# Editing a minibinder against a Pseudomonas LytTR-type protein

The target is an HTH LytTR-type domain-containing protein from an unclassified Pseudomonas, or possibly one domain of it. Its site consists mostly of β-strands, which offer backbone hydrogen bonds and a mix of hydrophobic, polar and charged side chains.

Target sequence: MILKAYRDARFHYMNAREFAAFKADNKYLVGVTAGGREWLLQEGLTLKAIEALLPDMVRLNRGVLVKRALLTEIIRVRVGSNIAITVVTTVGNYTLARRNCVKTIVEIIEHNLRRKKARIYPLESPE

Starting minibinder, 63 residues: MSKKEKINSIADIIADLMKEQGAEKVTLENADGKEVTIKGKVTDKNRKEFKRLLKKAVKEILQ

Predicted starting complex, target first:
């Protein structure tokens, strides 16, 4: 899917797969590439539609999709009787909206860690 | 995103949450079960100073 993206006072045509994350910002979506650059995306896009198109994305809350491979850690933040879950990613840190998704998010993170270890070309100990 | 940027961002999320709820303490816990507790109430006047405490706690929990 090719998206019209705005940055540097001009429009660009980018494949949706080029983005590491999508964020809702009022009536627009913002696409974030792996380097952290942000593009204002064309009108009429919804996170629901992008989520359905891109199976490698995971929904963290109402306003955020992130590539599942980029999830690195969670932090449980307990305030009174409430617990908020912060998901740490390579392109941002986000609150997890649904507590019933915590197990899925942890499984994704554990899978990512195993894949890194399995793909390690000699990760030499720093001496 | 650098480690310093991650710590700063998480500290902001925590401070916003504490202020929104009027909390007087927060406990952070990572997947390994390590915990850090910070006591205090976030106000507009003390936010910068309190955020330094939160950043230390976040740094510890991410080790």
């Amino acid at each position: 899917m090719i998206l019209k993206a705005y940055r540097d006072a001009r429009f660009h045509y980018m494949n949706a797969r080029e983005f590491a994350a999508f964020k809702a910002d009022n009536k627009y979506l913002v696409g974030v590439t792996a380097g952290g650059r942000e593009w204002l995306l064309q009108e009429g896009l919804t996170l629901k539609a992008i989520e359905a198109l891109l199976p490698d994305m995971v929904r963290l809350n109402r306003g955020v999709l992130v590539k599942r491979a980029l999830l690195t850690e969670i932090i449980r933040v307990r305030v009174g009787s409430n617990i908020a879950i912060t998901v740490v990613t390579t392109v941002g840190n986000y609150t997890l909206a649904r507590r019933n998704c915590v197990k899925t998010i942890v499984e994704i993170i554990e899978h990512n860690l195993r894949r890194k270890k399995a793909r390690i070309y000699p990760l030499e100990s720093p001496e | 995103m650098s480690k310093k940027e991650k710590i700063n961002s998480i500290a902001d999320i925590i401070a916003d949450l504490m202020k929104e709820q009027g909390a007087e303490k927060v406990t952070l816990e990572n997947a390994d079960g390590k915990e850090v507790t910070i006591k205090g109430k976030v106000t507009d006047k003390n936010r910068k100073e309190f955020k330094r405490l939160l950043k230390k706690a976040v740094k510890e929990i991410l080790q």

The binder's first strand pairs with the target backbone at Arg76 and Arg78, while its first helix lies across the target's Ile75, Val77, Val79 and Asn93. All structures and binding outcomes here are computed predictions, not measurements. Each trial edits the parent sequence, meaning the best design so far, and is compared with it.

## Trial 1: I14V+L17Y

In the binder's first helix, Ile14 rests against target Val77 and Leu17 against target Val79. With I14V+L17Y, the binder ends up with far better predicted binding.

Val14 keeps the Val77 contact, while Tyr17 spreads over target Val77, Val79 and Ala84. Binder Gln21 and Leu62 lose some packing. The broad ring probably covers this hydrophobic patch better than leucine, although the two edits cannot be credited separately. Both are carried forward.

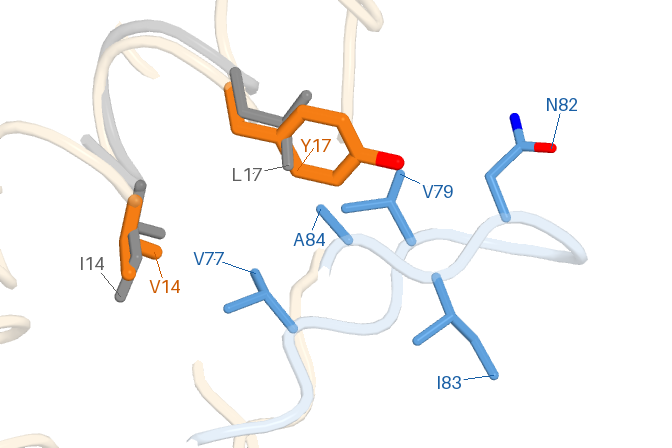
L17Y and I14V, with old side chains in gray, new ones in orange, and target Val77, Val79, Asn82, Ile83 and Ala84 in blue. Here and below, any dashes link polar atoms that lie close in one sampled model; the description keeps to bonds found in a majority of the models.

## Trial 2: Y17F+E29P+I61K

Binder Tyr17 covers the hydrophobic patch, and Ile61 touches target Ile75. Binder Glu29 pairs with the backbone of target Arg76 and forms a salt bridge to Arg78. The predicted effect of Y17F+E29P+I61K on affinity is strongly detrimental.

No reliable bound arrangement emerges, so there are no contacts to interpret. Proline, lacking an amide hydrogen, may disrupt strand pairing, and lysine may be poorly suited to a hydrophobic contact.

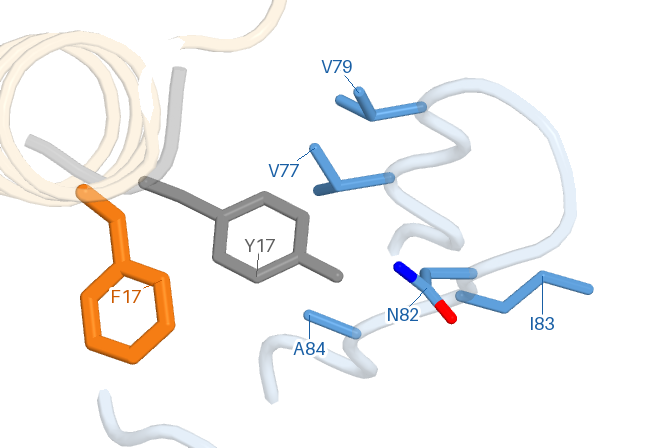
Y17F laid onto the parent's pose, beside target Val77, Val79 and Ala84.

## Trial 3: Y17L+K25R+N30D

Alongside the patch-covering Tyr17, two binder strand residues change: Lys25, which grazes target Arg78 and Val79, and Asn30, which grazes Glu73, Ile74 and Arg76. In the model, Y17L+K25R+N30D greatly destabilizes the complex with the target.

Leu17 hardly reaches the patch, Arg25 and Asp30 remain marginal, and binder Ala23 loses its packing against Val79. Removing the ring is a likely cause, though Asp30 might also be repelled by Glu73.

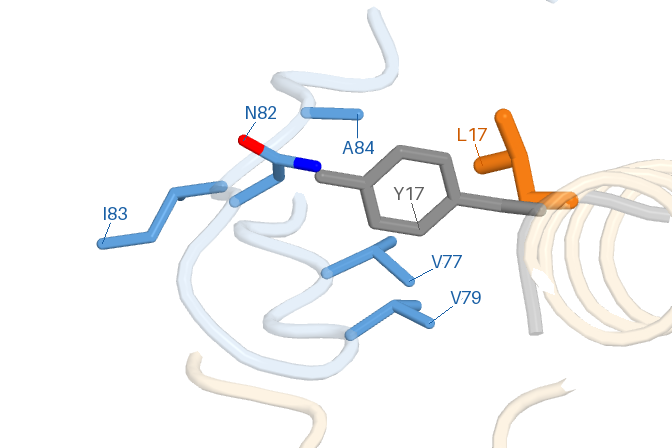
Y17L beside target Val77, Val79 and Ala84.

## Trial 4: E29K

Binder Glu29 holds target Arg76 through its backbone and Arg78 through its charge. As for E29K, the binder is predicted to bind about as well as before.

The backbone hydrogen bond survives, but Arg78 loses its salt bridges to binder Glu29 and Glu35. Either these contribute little, or gains elsewhere compensate, including a backbone hydrogen bond from binder Ala31 to target Glu73. The parent sequence keeps Glu29.

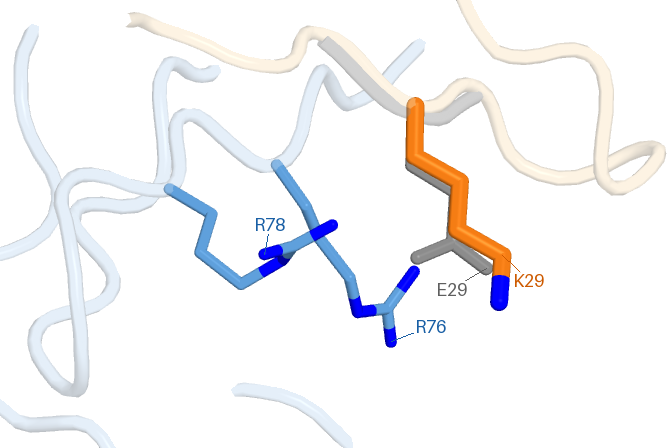
E29K with target Arg76 and Arg78.

## Trial 5: N30K

Binder Asn30 only brushes target Glu73, Ile74 and Arg76. The expected effect of N30K on affinity is beneficial.

Lys30 now lies against Glu73, although binder Ile61 loses its packing with target Ile75. The longer side chain probably spans a gap that asparagine cannot. N30K joins the parent sequence.

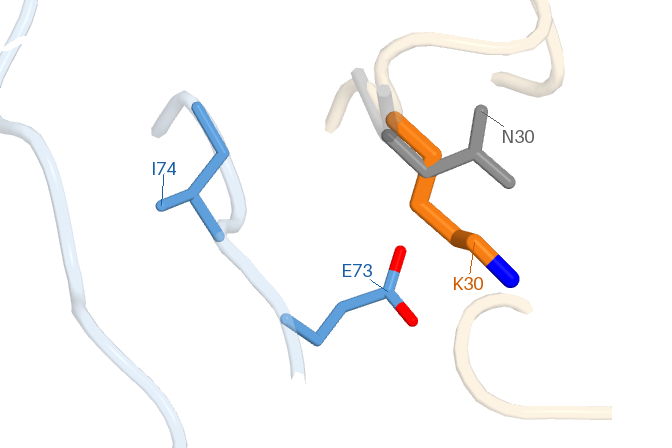
N30K with target Glu73 and Ile74.

## Trial 6: K25G

Lys25, in the binder's first strand, makes only glancing contact with target Arg78 and Val79. K25G leaves the modelled complex about as stable as before.

Gly25 is similarly peripheral, suggesting that the lysine side chain adds little to the interface. The edit is not adopted in this trial.

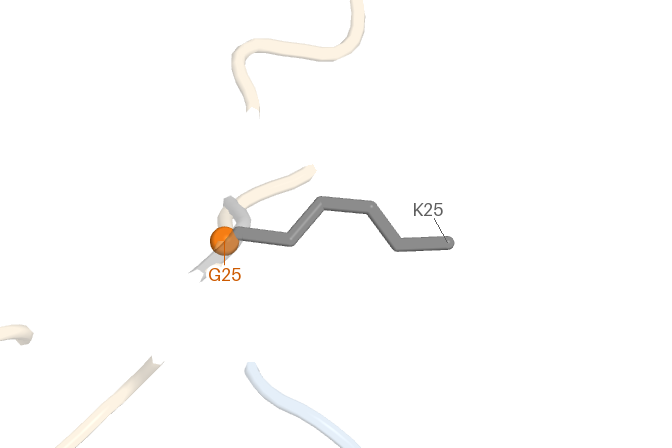
K25G, with no target residue near enough to draw.

## Trial 7: A23R

Ala23 sits in the loop after the binder's first helix, against target Val79. With A23R, the binder ends up with weaker predicted binding.

Arg23 still touches Val79, so the contacts alone do not explain the decline. A bulky, charged group may be awkward beside this hydrophobic residue.

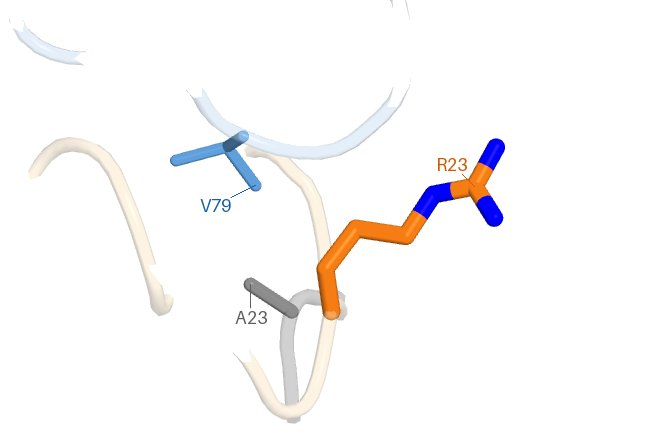
A23R beside target Val79.

## Trial 8: I13G+Q21G

In the binder's first helix, Ile13 leans on target Asn93, while Gln21 touches target Val79 and hydrogen-bonds to Asn82. The computed effect of I13G+Q21G on affinity is strongly detrimental.

Neither glycine keeps a lasting contact with the target, though binder Lys6 gains a backbone hydrogen bond to Asn93. Glycine also tends to destabilize helices, so lost contacts and a looser helix could both contribute. Which edit costs more is unresolved.

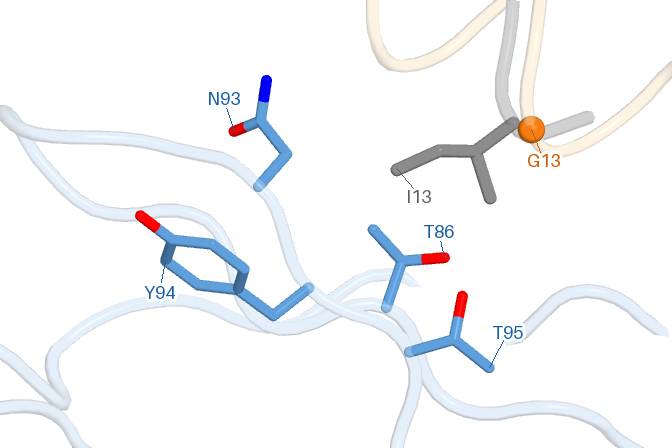
I13G with target Thr86, Asn93, Tyr94 and Thr95.

## Trial 9: V14M

Binder Val14 faces target Val77 from the first helix. V14M is predicted to greatly destabilize the complex with the target.

Met14 still meets Val77, and binder Tyr17 even gains contact with target Ile83, so no missing contact accounts for the result. The space may suit a compact, branched side chain better than a long one.

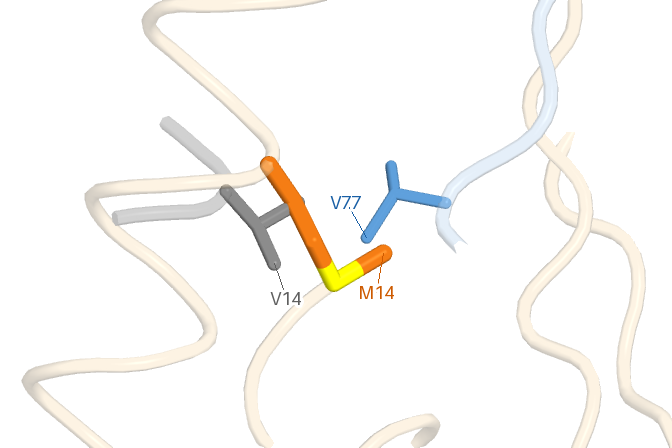
V14M beside target Val77.

## Trial 10: I13L

Binder Ile13 lies against target Asn93. As for I13L, the binder is expected to bind about as well as before.

Leu13 retains that contact and also reaches target Tyr94. Similarly sized hydrophobic residues appear interchangeable here, and an added contact need not improve predicted affinity. Ile13 stays.

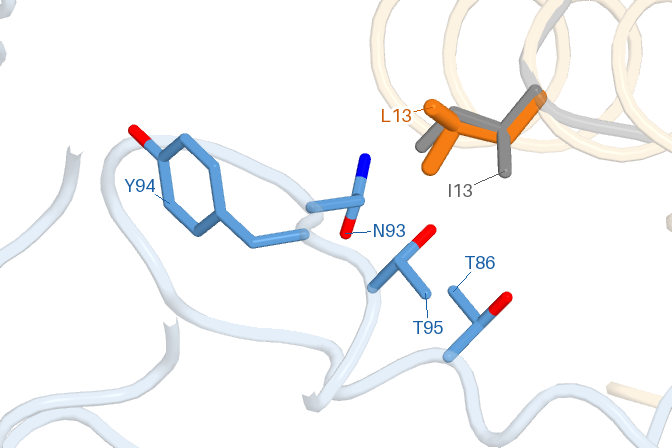
I13L with target Thr86, Asn93, Tyr94 and Thr95.

## Trial 11: Y17F+L28D+K30E

Binder Tyr17 covers the hydrophobic patch, while strand residues Leu28 and Lys30 meet target Val77 and Glu73, respectively. The predicted effect of Y17F+L28D+K30E on affinity is severely detrimental.

The variant cannot be placed on the target with confidence, leaving only chemical reasoning. Asp28 would put a charge against hydrophobic Val77, and Glu30 would face another acid. Either seems more disruptive than removing the tyrosine hydroxyl.

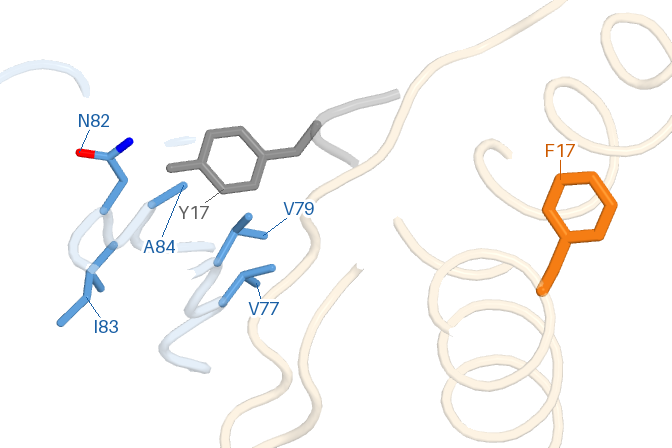
Y17F superimposed on the parent's pose, near target Val77, Val79 and Ala84.

## Trial 12: K6H+K25G+R52K

Binder Lys6, early in the first helix, touches target Val88. Binder Lys25 skims the site, and Arg52, in the second helix, has no persistent target contact. In the model, K6H+K25G+R52K stabilizes the complex with the target.

His6 hydrogen-bonds to target Asn93, while Gly25 stays marginal and Lys52 stays out of the interface. Since K25G alone makes little difference, the histidine's bond is a plausible explanation, but a contribution from R52K cannot be excluded. All three edits enter the parent sequence.

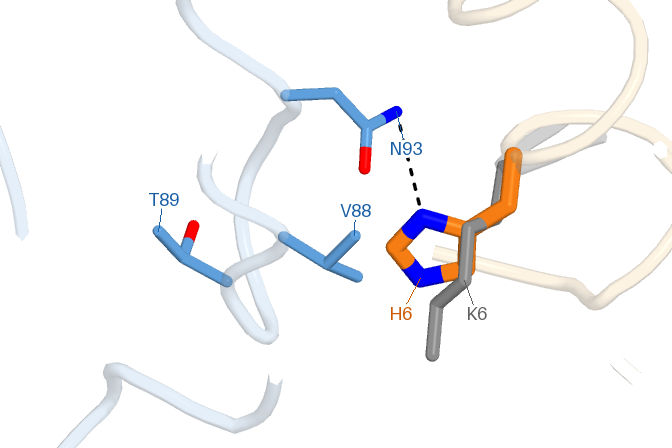
K6H with target Val88, Thr89 and Asn93.

## Trial 13: T27Q

Binder Thr27 pairs with the backbone of target Arg78 and also rests against that residue. With T27Q, the binder ends up with much the same predicted binding.

Gln27 loses the packing but preserves the hydrogen bond, which suggests that the backbone does most of the work here. Thr27 is retained.

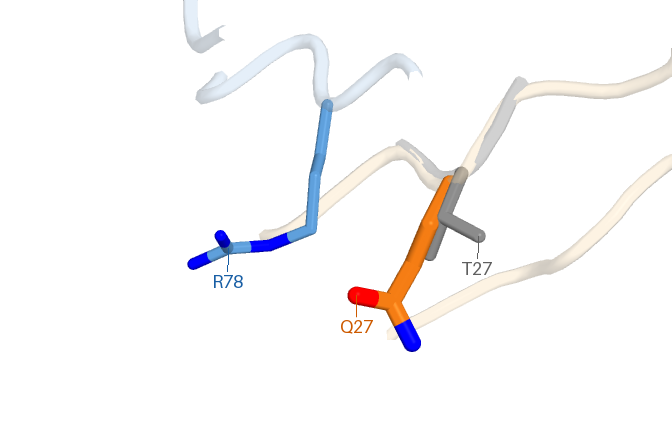
T27Q beside target Arg78.

## Trial 14: G25R

Binder Gly25 lies just within reach of target Arg78 and Val79. No appreciable effect on affinity is expected from G25R.

Despite its length, Arg25 engages neither residue firmly. Lysine, glycine and arginine behave alike here, probably because the position sits at the rim of the site. Gly25 remains.

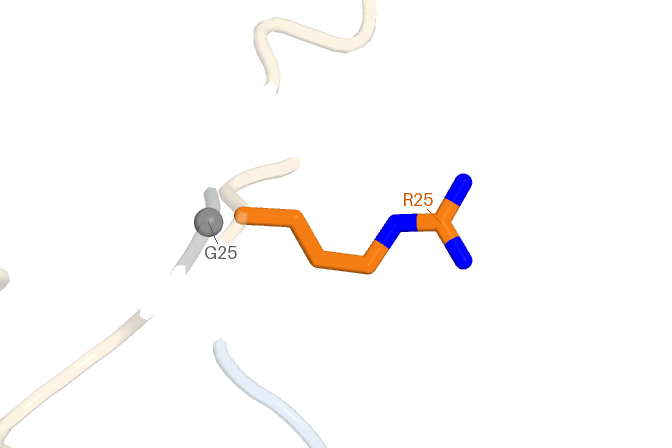
G25R, with no target residue close enough to show.

## Trial 15: K30Q

Binder Lys30 rests against target Glu73. K30Q leaves the predicted stability of the complex essentially unchanged.

Gln30 replaces the packing with a hydrogen bond to Glu73. A positive charge therefore seems unnecessary, provided the side chain can reach and engage the glutamate. The parent sequence keeps Lys30.

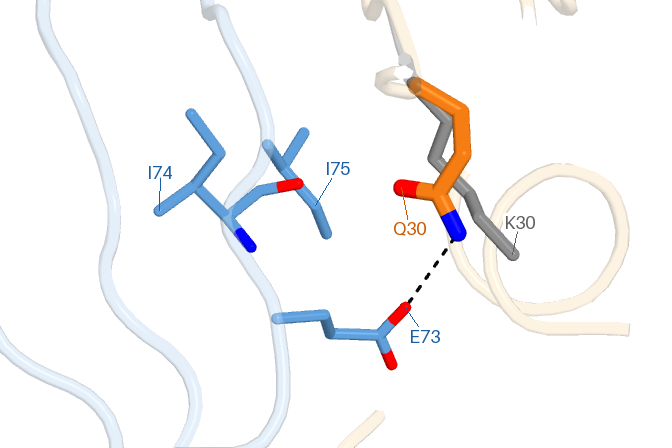
K30Q with target Glu73, Ile74 and Ile75.

## Trial 16: H6R+V26A

Binder His6 hydrogen-bonds to target Asn93, and Val26, in the first strand, sits against target Val79. As for H6R+V26A, the binder is predicted to bind worse.

Arg6 merely brushes target Val88, Thr89 and Asn93, and Ala26 makes only faint contact around Val79. The lost hydrogen bond, the reduced hydrophobic packing or both could be responsible.

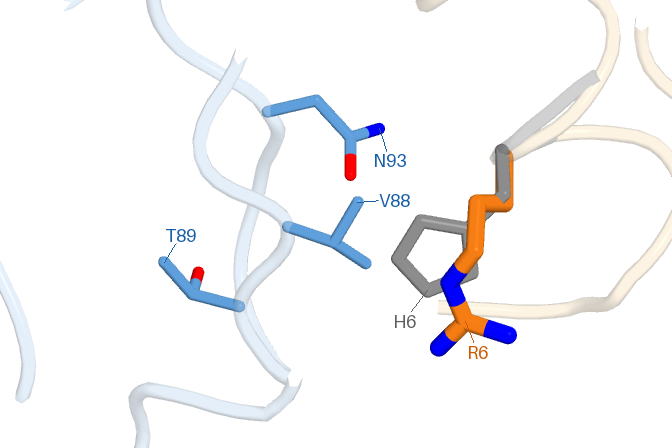
H6R with target Val88, Thr89 and Asn93.

## Trial 17: Y17M+G25V

Binder Tyr17 spans target Val77, Val79 and Ala84, while Gly25 sits at the rim. The computed effect of Y17M+G25V on affinity is detrimental.

Met17 touches the same residues and Val25 remains peripheral, so the contacts offer no clear explanation. Given the tolerance seen at position 25, a flexible methionine may be a poor substitute for a flat ring, though valine is not tested alone.

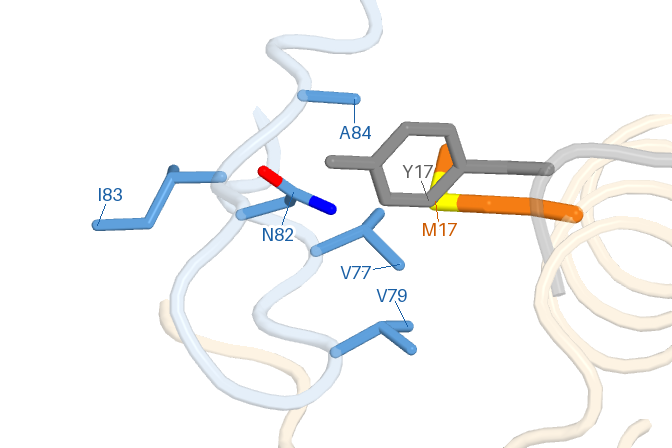
Y17M beside target Val77, Val79 and Ala84.

## Trial 18: Y17F+E29A

Binder Tyr17 lies over the hydrophobic patch, and Glu29 makes its backbone bond to target Arg76 and its salt bridge to Arg78. Y17F+E29A leaves the modelled complex about as stable as before.

Phe17 covers the patch and, along with binder Gln21, gains packing against target Asn82. Ala29 keeps the backbone bond without the salt bridge. Unless the edits offset each other, both the hydroxyl and the charge appear dispensable. This points to the edits accompanying Y17F as the likelier causes of the losses in trials 2 and 11. The parent sequence is unchanged.

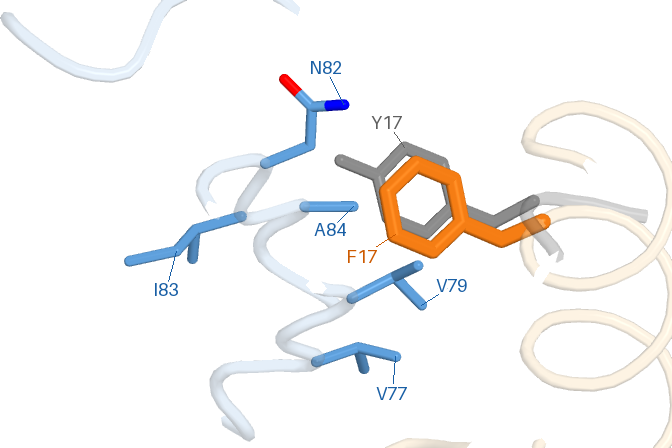
Y17F beside target Val77, Val79, Asn82 and Ala84.

## The final design and what the target wants

The best design is the one from trial 12, carrying K6H+I14V+L17Y+K25G+N30K+R52K. It is predicted to bind far better than the starting design, and its interface is modelled with confidence.

Final sequence: MSKKEHINSIADIVADYMKEQGAEGVTLEKADGKEVTIKGKVTDKNRKEFKKLLKKAVKEILQ

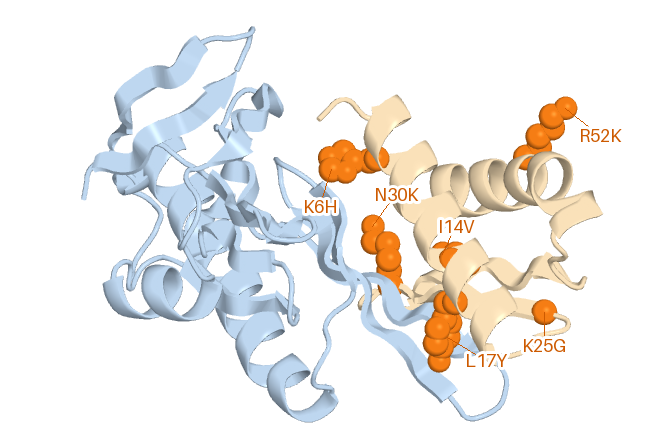
The whole final complex, with the target in pale blue, the binder in pale orange and side chains that differ from the start as orange spheres.

The predictions favor an aromatic ring at binder position 17, tyrosine or phenylalanine, over target Val77, Val79 and Ala84. Around it they favor compact residues at binder positions 14 and 23. Hydrophobic side chains at 13, 26 and 28 also appear useful, although their removal is tested only in combination with other edits.

Binder positions 27 and 29 seem to need intact backbone pairing with target Arg78 and Arg76 more than any particular side chain, and position 25 is permissive. The favored polar contacts come from lysine or glutamine at position 30, reaching target Glu73, and probably from histidine at position 6, bonding to target Asn93.

The predictions argue against long side chains at binder positions 14 and 23. With less certainty about each individual edit, they also argue against losing the ring at 17, glycine in the contacting helix, proline in the pairing strand, and acidic residues at 28 or 30.